The starting design is a 68-residue helical minibinder against a CesD/SycD/LcrH family type III secretion system chaperone from Pandoraea.

Target sequence: MIPSAAVDVARQQKGIEMRPEAPHSDPEDRAAFLHACARYDAGDHESAVTHLTALLRKRPLHLGALKLLGYALYEREAYALAASPLITAAMLDSEDPEPAYVAACCLIKTQDVELARSVLQAVAEISRRIPLHAEFGLRARQLLATL

Starting design: MMSVEEFLEELEEDLGEDEREALKEAFESAKENGWPEDIIKYALKSFKELFFEEDGDEEFLKKYREEQ

Structure prediction before any mutation:
Amino acid sequence: MIPSAAVDVARQQKGIEMRPEAPHSDPEDRAAFLHACARYDAGDHESAVTHLTALLRKRPLHLGALKLLGYALYEREAYALAASPLITAAMLDSEDPEPAYVAACCLIKTQDVELARSVLQAVAEISRRIPLHAEFGLRARQLLATL
Amino acid sequence: MMSVEEFLEELEEDLGEDEREALKEAFESAKENGWPEDIIKYALKSFKELFFEEDGDEEFLKKYREEQ
């Protein structure tokens, strides 16, 4: 499983910030987030983790930072640490099942099987409602079958 | 078994207003999106520990570096 690239997460985040109802975002926070994205896509996951953790201390509900932190930790096989930011991102974003799916992979790796099953059932249900995400629904159901 | 609402009230007792609003926003979003209660409780507790407890981010980074 390879999570989305940071450029894709950044595109999603920019779309959120450009919505008419979106709160004004701090340009300093946007710059910090894009810097972390650049570190992530360059393969410097440790730098990305450090910068994203600092950003989240200031902006704990920053959706792109939650996703990217979780993905960076997943890439570093820090599964126990990745699950929390990923599930938080999943709870905040009704349109993207990827964070929850990656979180479930993490929970399986840490042998939290009952929690992973609950998360995968939620992914499958969300993906059923949104045809664009049918692939994650299939992945979730296939992974559930192995538990 | 404690309801998610009761659980949230306990989690936010030692938090400031901005932190309480953040937890409530996450909770309301999760309920709206149909997440199971056991997942909501896990997420809220973990999120508070990581970002709202003193030195939570420093302890997080310490564990990360030790795992590498």

All structures and binding effects here are computed predictions, not measurements.

The binder's helix 2 lies along target Leu61, Met91 and Leu92, and its loop residue Trp35 nestles among nonpolar target residues including Ala90, Met91 and Ala122. Helix 3 carries Ile39, Tyr42, Phe47 and Phe51 across a largely hydrophobic surface from target Val119 to Leu56. Helix 4 brings Phe60 and Tyr64 against target Leu73 and its neighbours.

## Variant 1

Under A22Y+A26V+S29A, interaction with the target is predicted to be favoured. In helix 2, Tyr22 reaches target Pro60 as well as Leu61, and Val26 fills in against target Leu61, Met91 and Leu92. Binder Ala29 gives up a hydrogen bond to the target's Met91 backbone. Added nonpolar burial plausibly outweighs that loss. All three substitutions carry forward as the current lead.

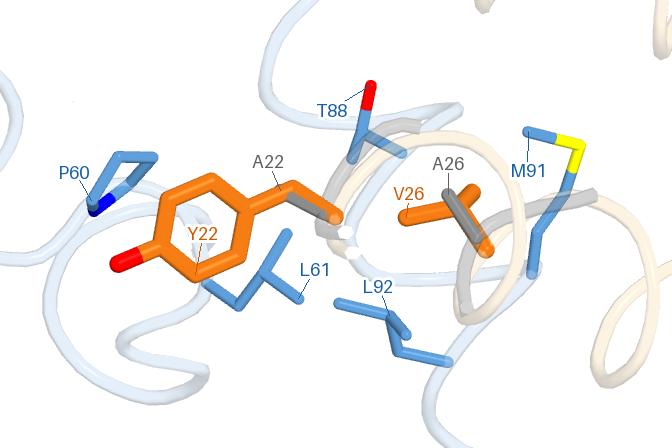
A26V and A22Y, old side chains gray and new orange, with target Pro60, Leu61, Met91 and Leu92 in blue. These views use one predicted model apiece and draw its polar contacts as dashes; the text follows the consensus of the predictions, so the two can differ.

## Variant 2

V26T+A30L is one to drop, with far worse predicted binding. Binder Thr26 loses valine's hold on target Leu61, Met91 and Leu92, while binder Leu30 meets only target Met91, as alanine does. A hydroxyl in a greasy patch, crowding at position 30, or both could be responsible.

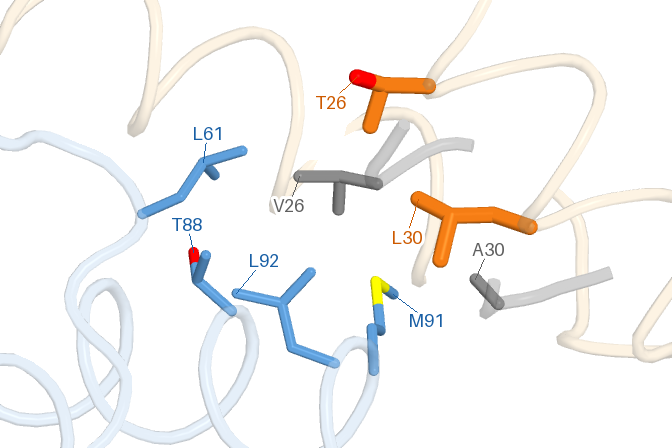
V26T and A30L beside target Leu61, Met91 and Leu92.

## Variant 3

The way I see it, N33G+Y64L changes little in predicted binding. Binder Gly33 loses the hydrogen bond to the target's Met91 backbone. In helix 4, Leu64 keeps target Val49, Leu73 and Arg76 but loses Glu46 and Ala78. New backbone hydrogen bonds elsewhere may compensate. The current lead stays.

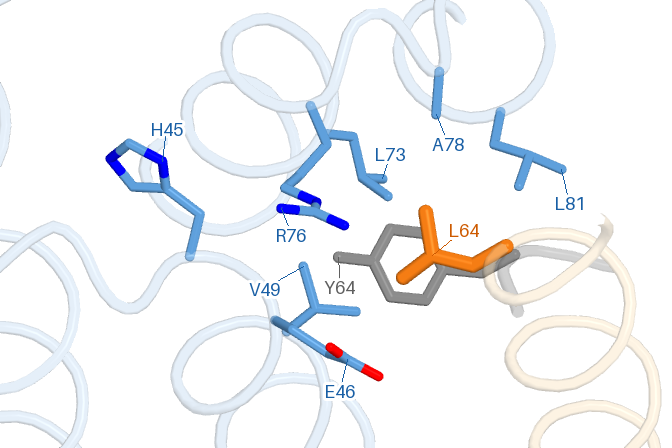
Y64L among target Val49, Leu73 and Arg76.

## Variant 4

Under L44E+F47I, binding is predicted to be strongly disfavoured. In helix 3, Ile47 retains target Thr88 but loses Pro60 and Leu61, and helix 2 also loses contacts with that pair. Binder Glu44 gives up a marginal contact with target Met91. The missing ring is a likely cause, though the new charge may contribute.

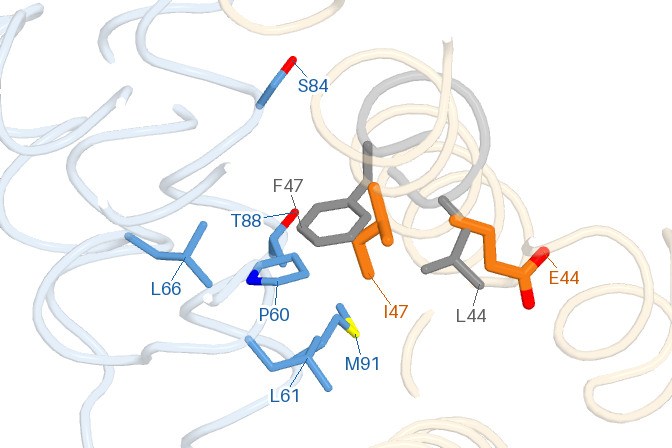
F47I and L44E near target Pro60, Leu61, Thr88 and Met91.

## Variant 5

K24E+F47V+Q68R is dropped, as it is modelled to bind worse. Binder Val47 reaches only target Thr88. At the binder's C-terminus, Arg68 gains a salt bridge to target Glu46 but trades a hydrogen bond with target Arg76 for a close approach of like charges. Binder position 24 makes no lasting contact either way.

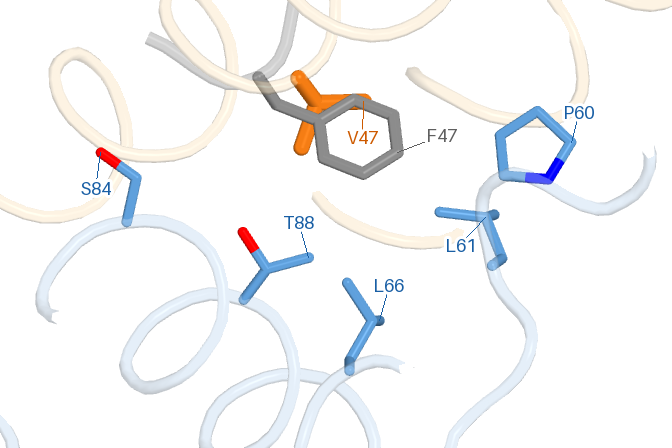
F47V beside target Pro60, Leu61 and Thr88.

## Variant 6

I read A29N+E54P as a gain for predicted binding. Binder Asn29 rests against target Leu92, which alanine only grazes, and binder Asp38 and Ser46 gain hydrogen bonds to target Ser118 and Ser84 respectively. Loop position 54 stays clear of the target, though proline might stiffen the binder there. Both substitutions join the current lead.

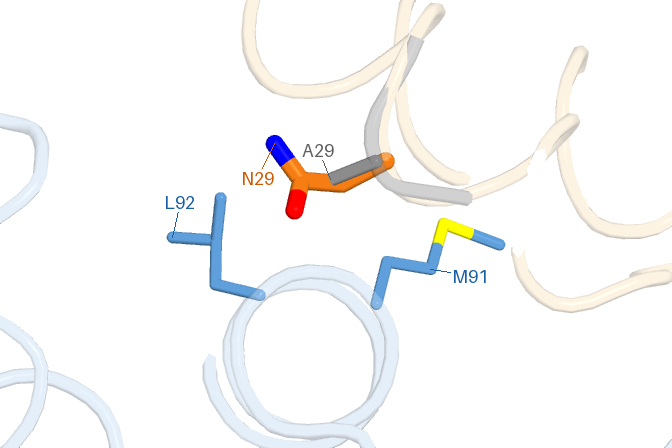
A29N next to target Met91 and Leu92.

## Variant 7

Under V26I+N29G+F47Y, the interaction is expected to be essentially unaffected. Binder Tyr47 keeps a ring against target Pro60 and Thr88 and hydrogen-bonds to the Pro60 backbone, but loses Leu61. Binder Ile26 now engages that target leucine, while binder Gly29 loses target Leu92. The trades seem to cancel, and none is kept.

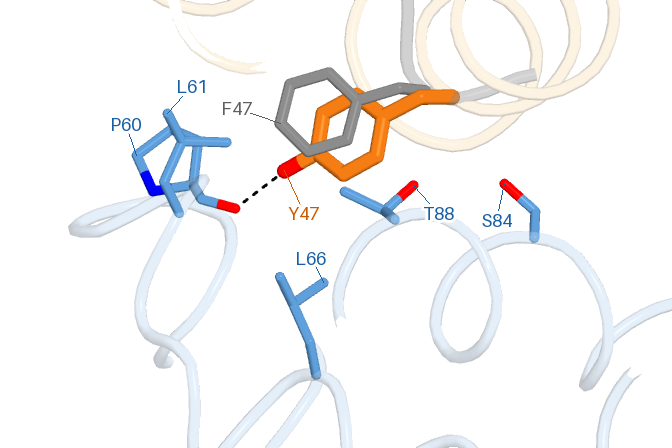
F47Y with target Pro60, Leu61, Ser84 and Thr88.

## Variant 8

N29S+F47H+L61M is set aside, with weaker predicted binding. Binder His47 also hydrogen-bonds to the target's Pro60 backbone and loses target Leu61, but its smaller, more polar ring may suit this patch less well than tyrosine's. Binder Ser29 loses target Leu92, and the hydrogen bonds to target Ser84 and Ser118 disappear. Binder Met61 adds target Val49, apparently too little to compensate.

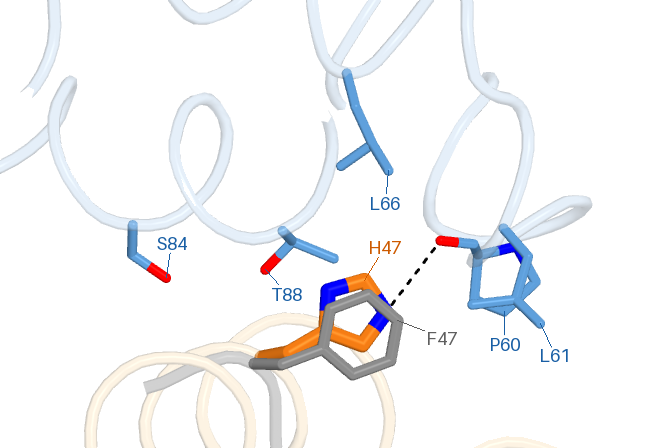
F47H near target Pro60, Leu61 and Thr88.

## Variant 9

To my eye, F51Y+D57V+Y64W is a non-event for computed binding. Binder Tyr51 adds target Pro60, and binder Trp64 covers the same residues as tyrosine. Binder Val57 loses the salt bridge to target Arg57, but binder Glu58 takes it over, perhaps masking the cost. The current lead is unchanged.

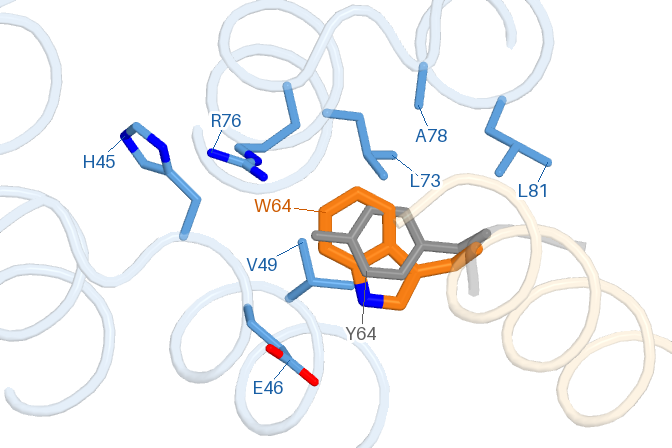
Y64W among target Glu46, Val49, Leu73, Arg76 and Ala78.

## Variant 10

Y42K+F51K is dropped, with much poorer predicted binding. Binder Lys42 exchanges contacts with target Ala83, Ile87 and Leu115 for a hydrogen bond to Ser118. Binder Lys51 leaves target Leu56, and binder Phe47 loses target Pro60 and Thr88. Charged, flexible side chains probably cannot replace rings on this hydrophobic face.

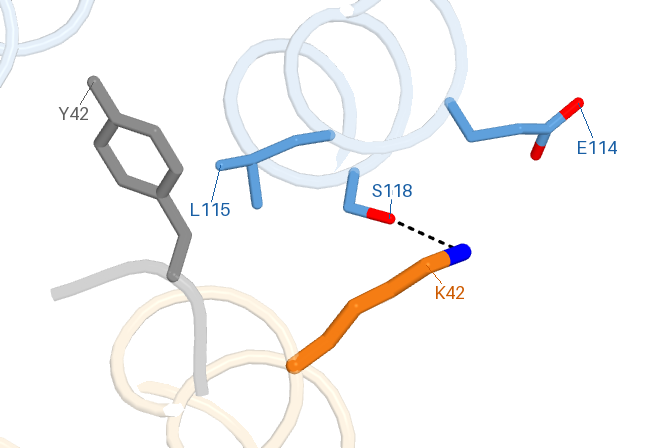
Y42K near target Glu114, Leu115 and Ser118, with the old binder laid onto the new pose.

## Variant 11

Under I39M+F47I, the modelled interaction is heavily disfavoured. Binder Met39 keeps target Val119 and finds Ile87, but loses Met91, Leu115 and Ser118. Binder Ile47 again holds only target Thr88. Helix 3 seems to fit less closely at both sites, and the effects cannot be separated.

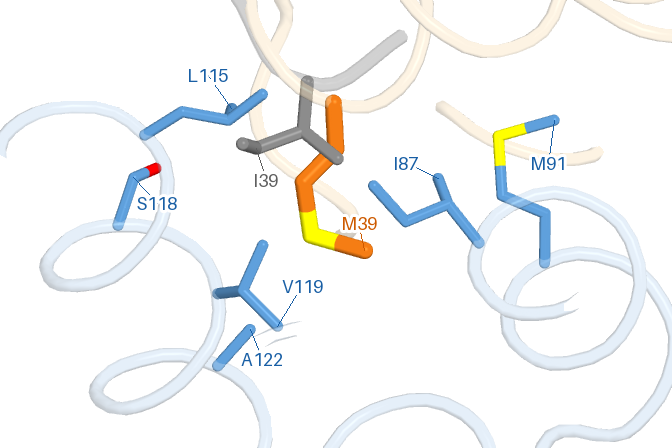
I39M among target Ile87, Met91, Leu115 and Val119.

## Variant 12

As I see it, Y22L+E25I+W35V is a large loss for predicted binding. Binder Val35 keeps target Met91 but loses Ala90, Ala100 and Ala122, probably leaving the tryptophan's space underfilled. Binder Leu22 loses target Pro60, while binder Ile25 meets target Leu61 as glutamate does.

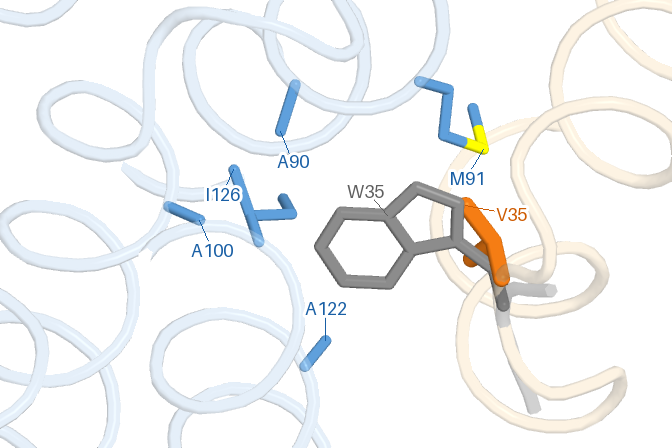
W35V with target Ala90, Met91, Ala100 and Ala122.

## Variant 13

W35F+D38G brings no clear gain or loss in predicted binding. Binder Phe35 retains target Ala90, Met91 and Ala122, losing only Ala100, so a smaller ring appears sufficient. Binder Gly38 loses the hydrogen bond to target Ser118, suggesting that bond is dispensable here. Neither substitution is kept.

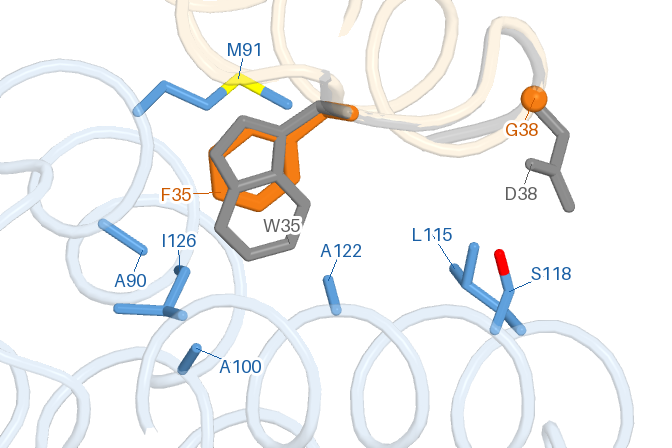
W35F and D38G near target Ala90, Met91, Ser118 and Ala122.

## Variant 14

Under F47V+L61V, binding is expected to be disfavoured. Binder Val61 preserves the contact with target Thr53, whereas binder Val47 loses target Pro60 and Leu61. Position 47 is the likelier cause, even though binder Phe51 picks up that proline.

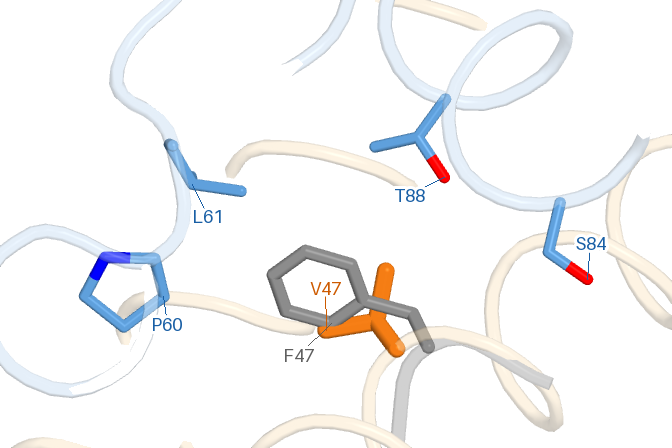
F47V with target Pro60, Leu61, Ser84 and Thr88.

## Variant 15

A30F+F47V is discarded, being modelled to bind far worse. Binder Val47 now only skims target Thr88. Binder Phe30 adds target Leu92 to its Met91 contact, but binder Glu25, Trp35 and Phe52 all lose contacts. The fall is larger than with F47V+L61V, hinting that bulk at position 30 disturbs the fit.

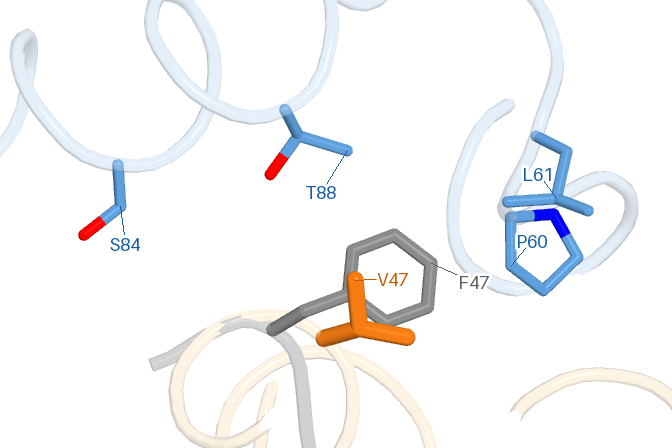
F47V alongside target Pro60, Leu61 and Thr88.

## Variant 16

I take E12M+E67M as a gain for computed binding. In helix 4, Met67 settles against target Ala78 and Leu81, which glutamate only brushes, and a nonpolar chain plausibly suits them better. Binder Val26 also engages target Leu61 and Thr88. Position 12 in helix 1 stays off the target, though an indirect effect is possible. Both substitutions enter the current lead.

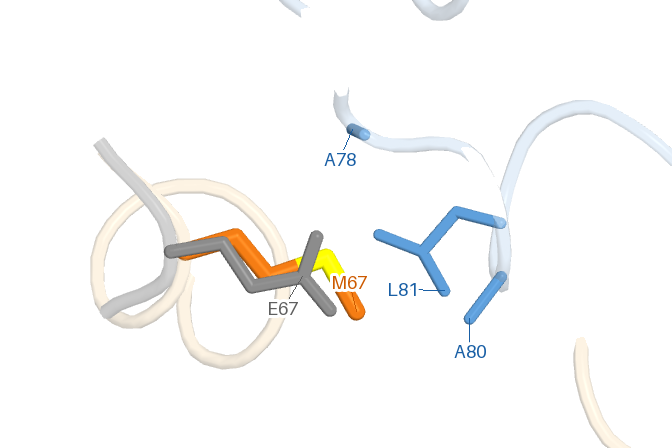
E67M beside target Ala78, Ala80 and Leu81.

## Variant 17

Under D38N+L61I, the predicted interaction is about the same. Binder Asn38 keeps the hydrogen bond to target Ser118, so the charge seems unnecessary. Binder Ile61, like leucine, only skirts target Val49, Thr50 and Thr53. The current lead stands.

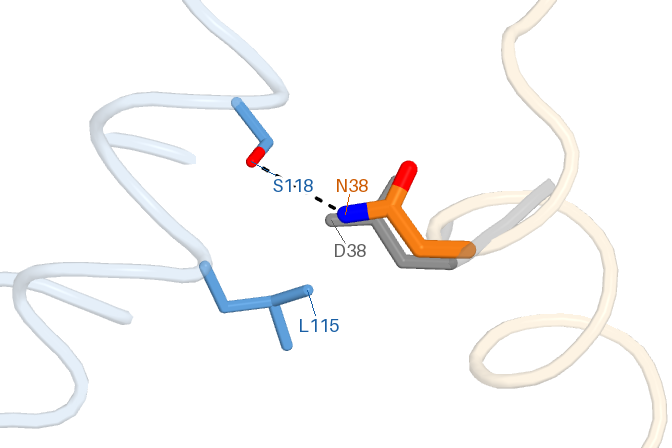
D38N next to target Leu115 and Ser118.

## Variant 18

K63M+Y64V+Q68M is dropped for weaker predicted binding. Binder Val64 makes only glancing contacts where tyrosine spans target Glu46, Val49, Leu73, Arg76 and Ala78. Binder positions 64 and 68 both lose hydrogen bonds to target Arg76, while binder Met63 keeps target Leu81. The end of helix 4 is probably less well anchored.

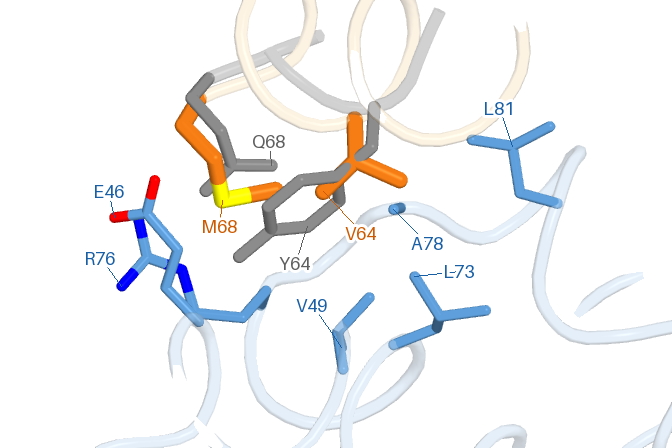
Y64V and Q68M near target Val49, Leu73 and Arg76.

## Variant 19

The way I see it, K45L+L61I is a loss for predicted binding. Binder position 45, in helix 3, has no persistent target contact before or after, and position 61 stays marginal. Since L61I is tolerated alongside D38N, K45L is the likelier cause. Binder Val26 and Phe47 lose contacts, but the substituted sites' own contacts do not explain the result.

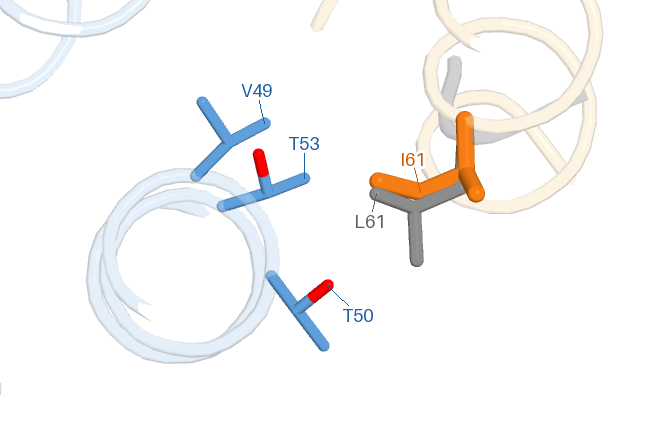
L61I beside target Val49, Thr50 and Thr53.

## The final design

The best design is variant 16, carrying E12M+A22Y+A26V+S29N+E54P+E67M relative to the start. It is predicted to bind far better than the starting design, with a confidently modelled interface.

Final sequence: MMSVEEFLEELMEDLGEDEREYLKEVFENAKENGWPEDIIKYALKSFKELFFEPDGDEEFLKKYREMQ

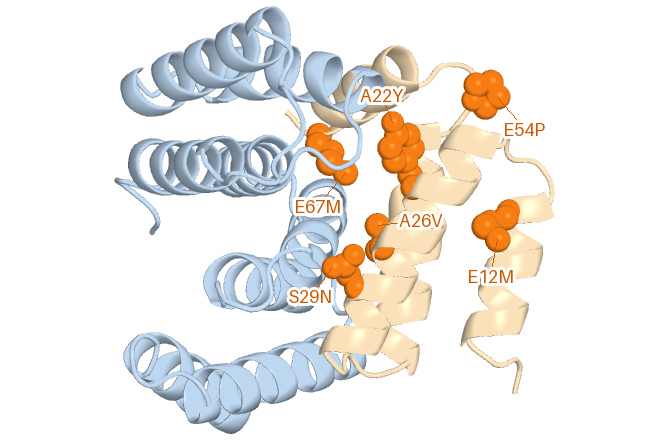
The final complex, target pale blue and binder pale orange, with side chains that differ from the start as orange spheres.

Every variant combines substitutions, so preferences at single positions are inferences. The predictions favour a binder built around aromatic anchors: phenylalanine, or perhaps tyrosine, at 47 for the target's Pro60, Leu61 and Thr88 patch, and tryptophan or phenylalanine at 35 for target Ala90, Met91 and Ala122. Binder Ile39, Tyr42 and Phe51 complete that hydrophobic face. On its flanks, they favour binder Tyr22, Val26 and Asn29 in helix 2, a large side chain at 64 against target Val49, Leu73 and Arg76, and methionine at 67 against target Ala78 and Leu81. Hydrogen bonds from binder positions 33 and 38 appear to matter less.

On the binder, the predictions argue against valine, isoleucine or histidine at 47, valine at 35 or 64, and lysine at 42 and 51. They also caution against bulk at 30, a polar side chain at 26, and a positive charge beside target Arg76.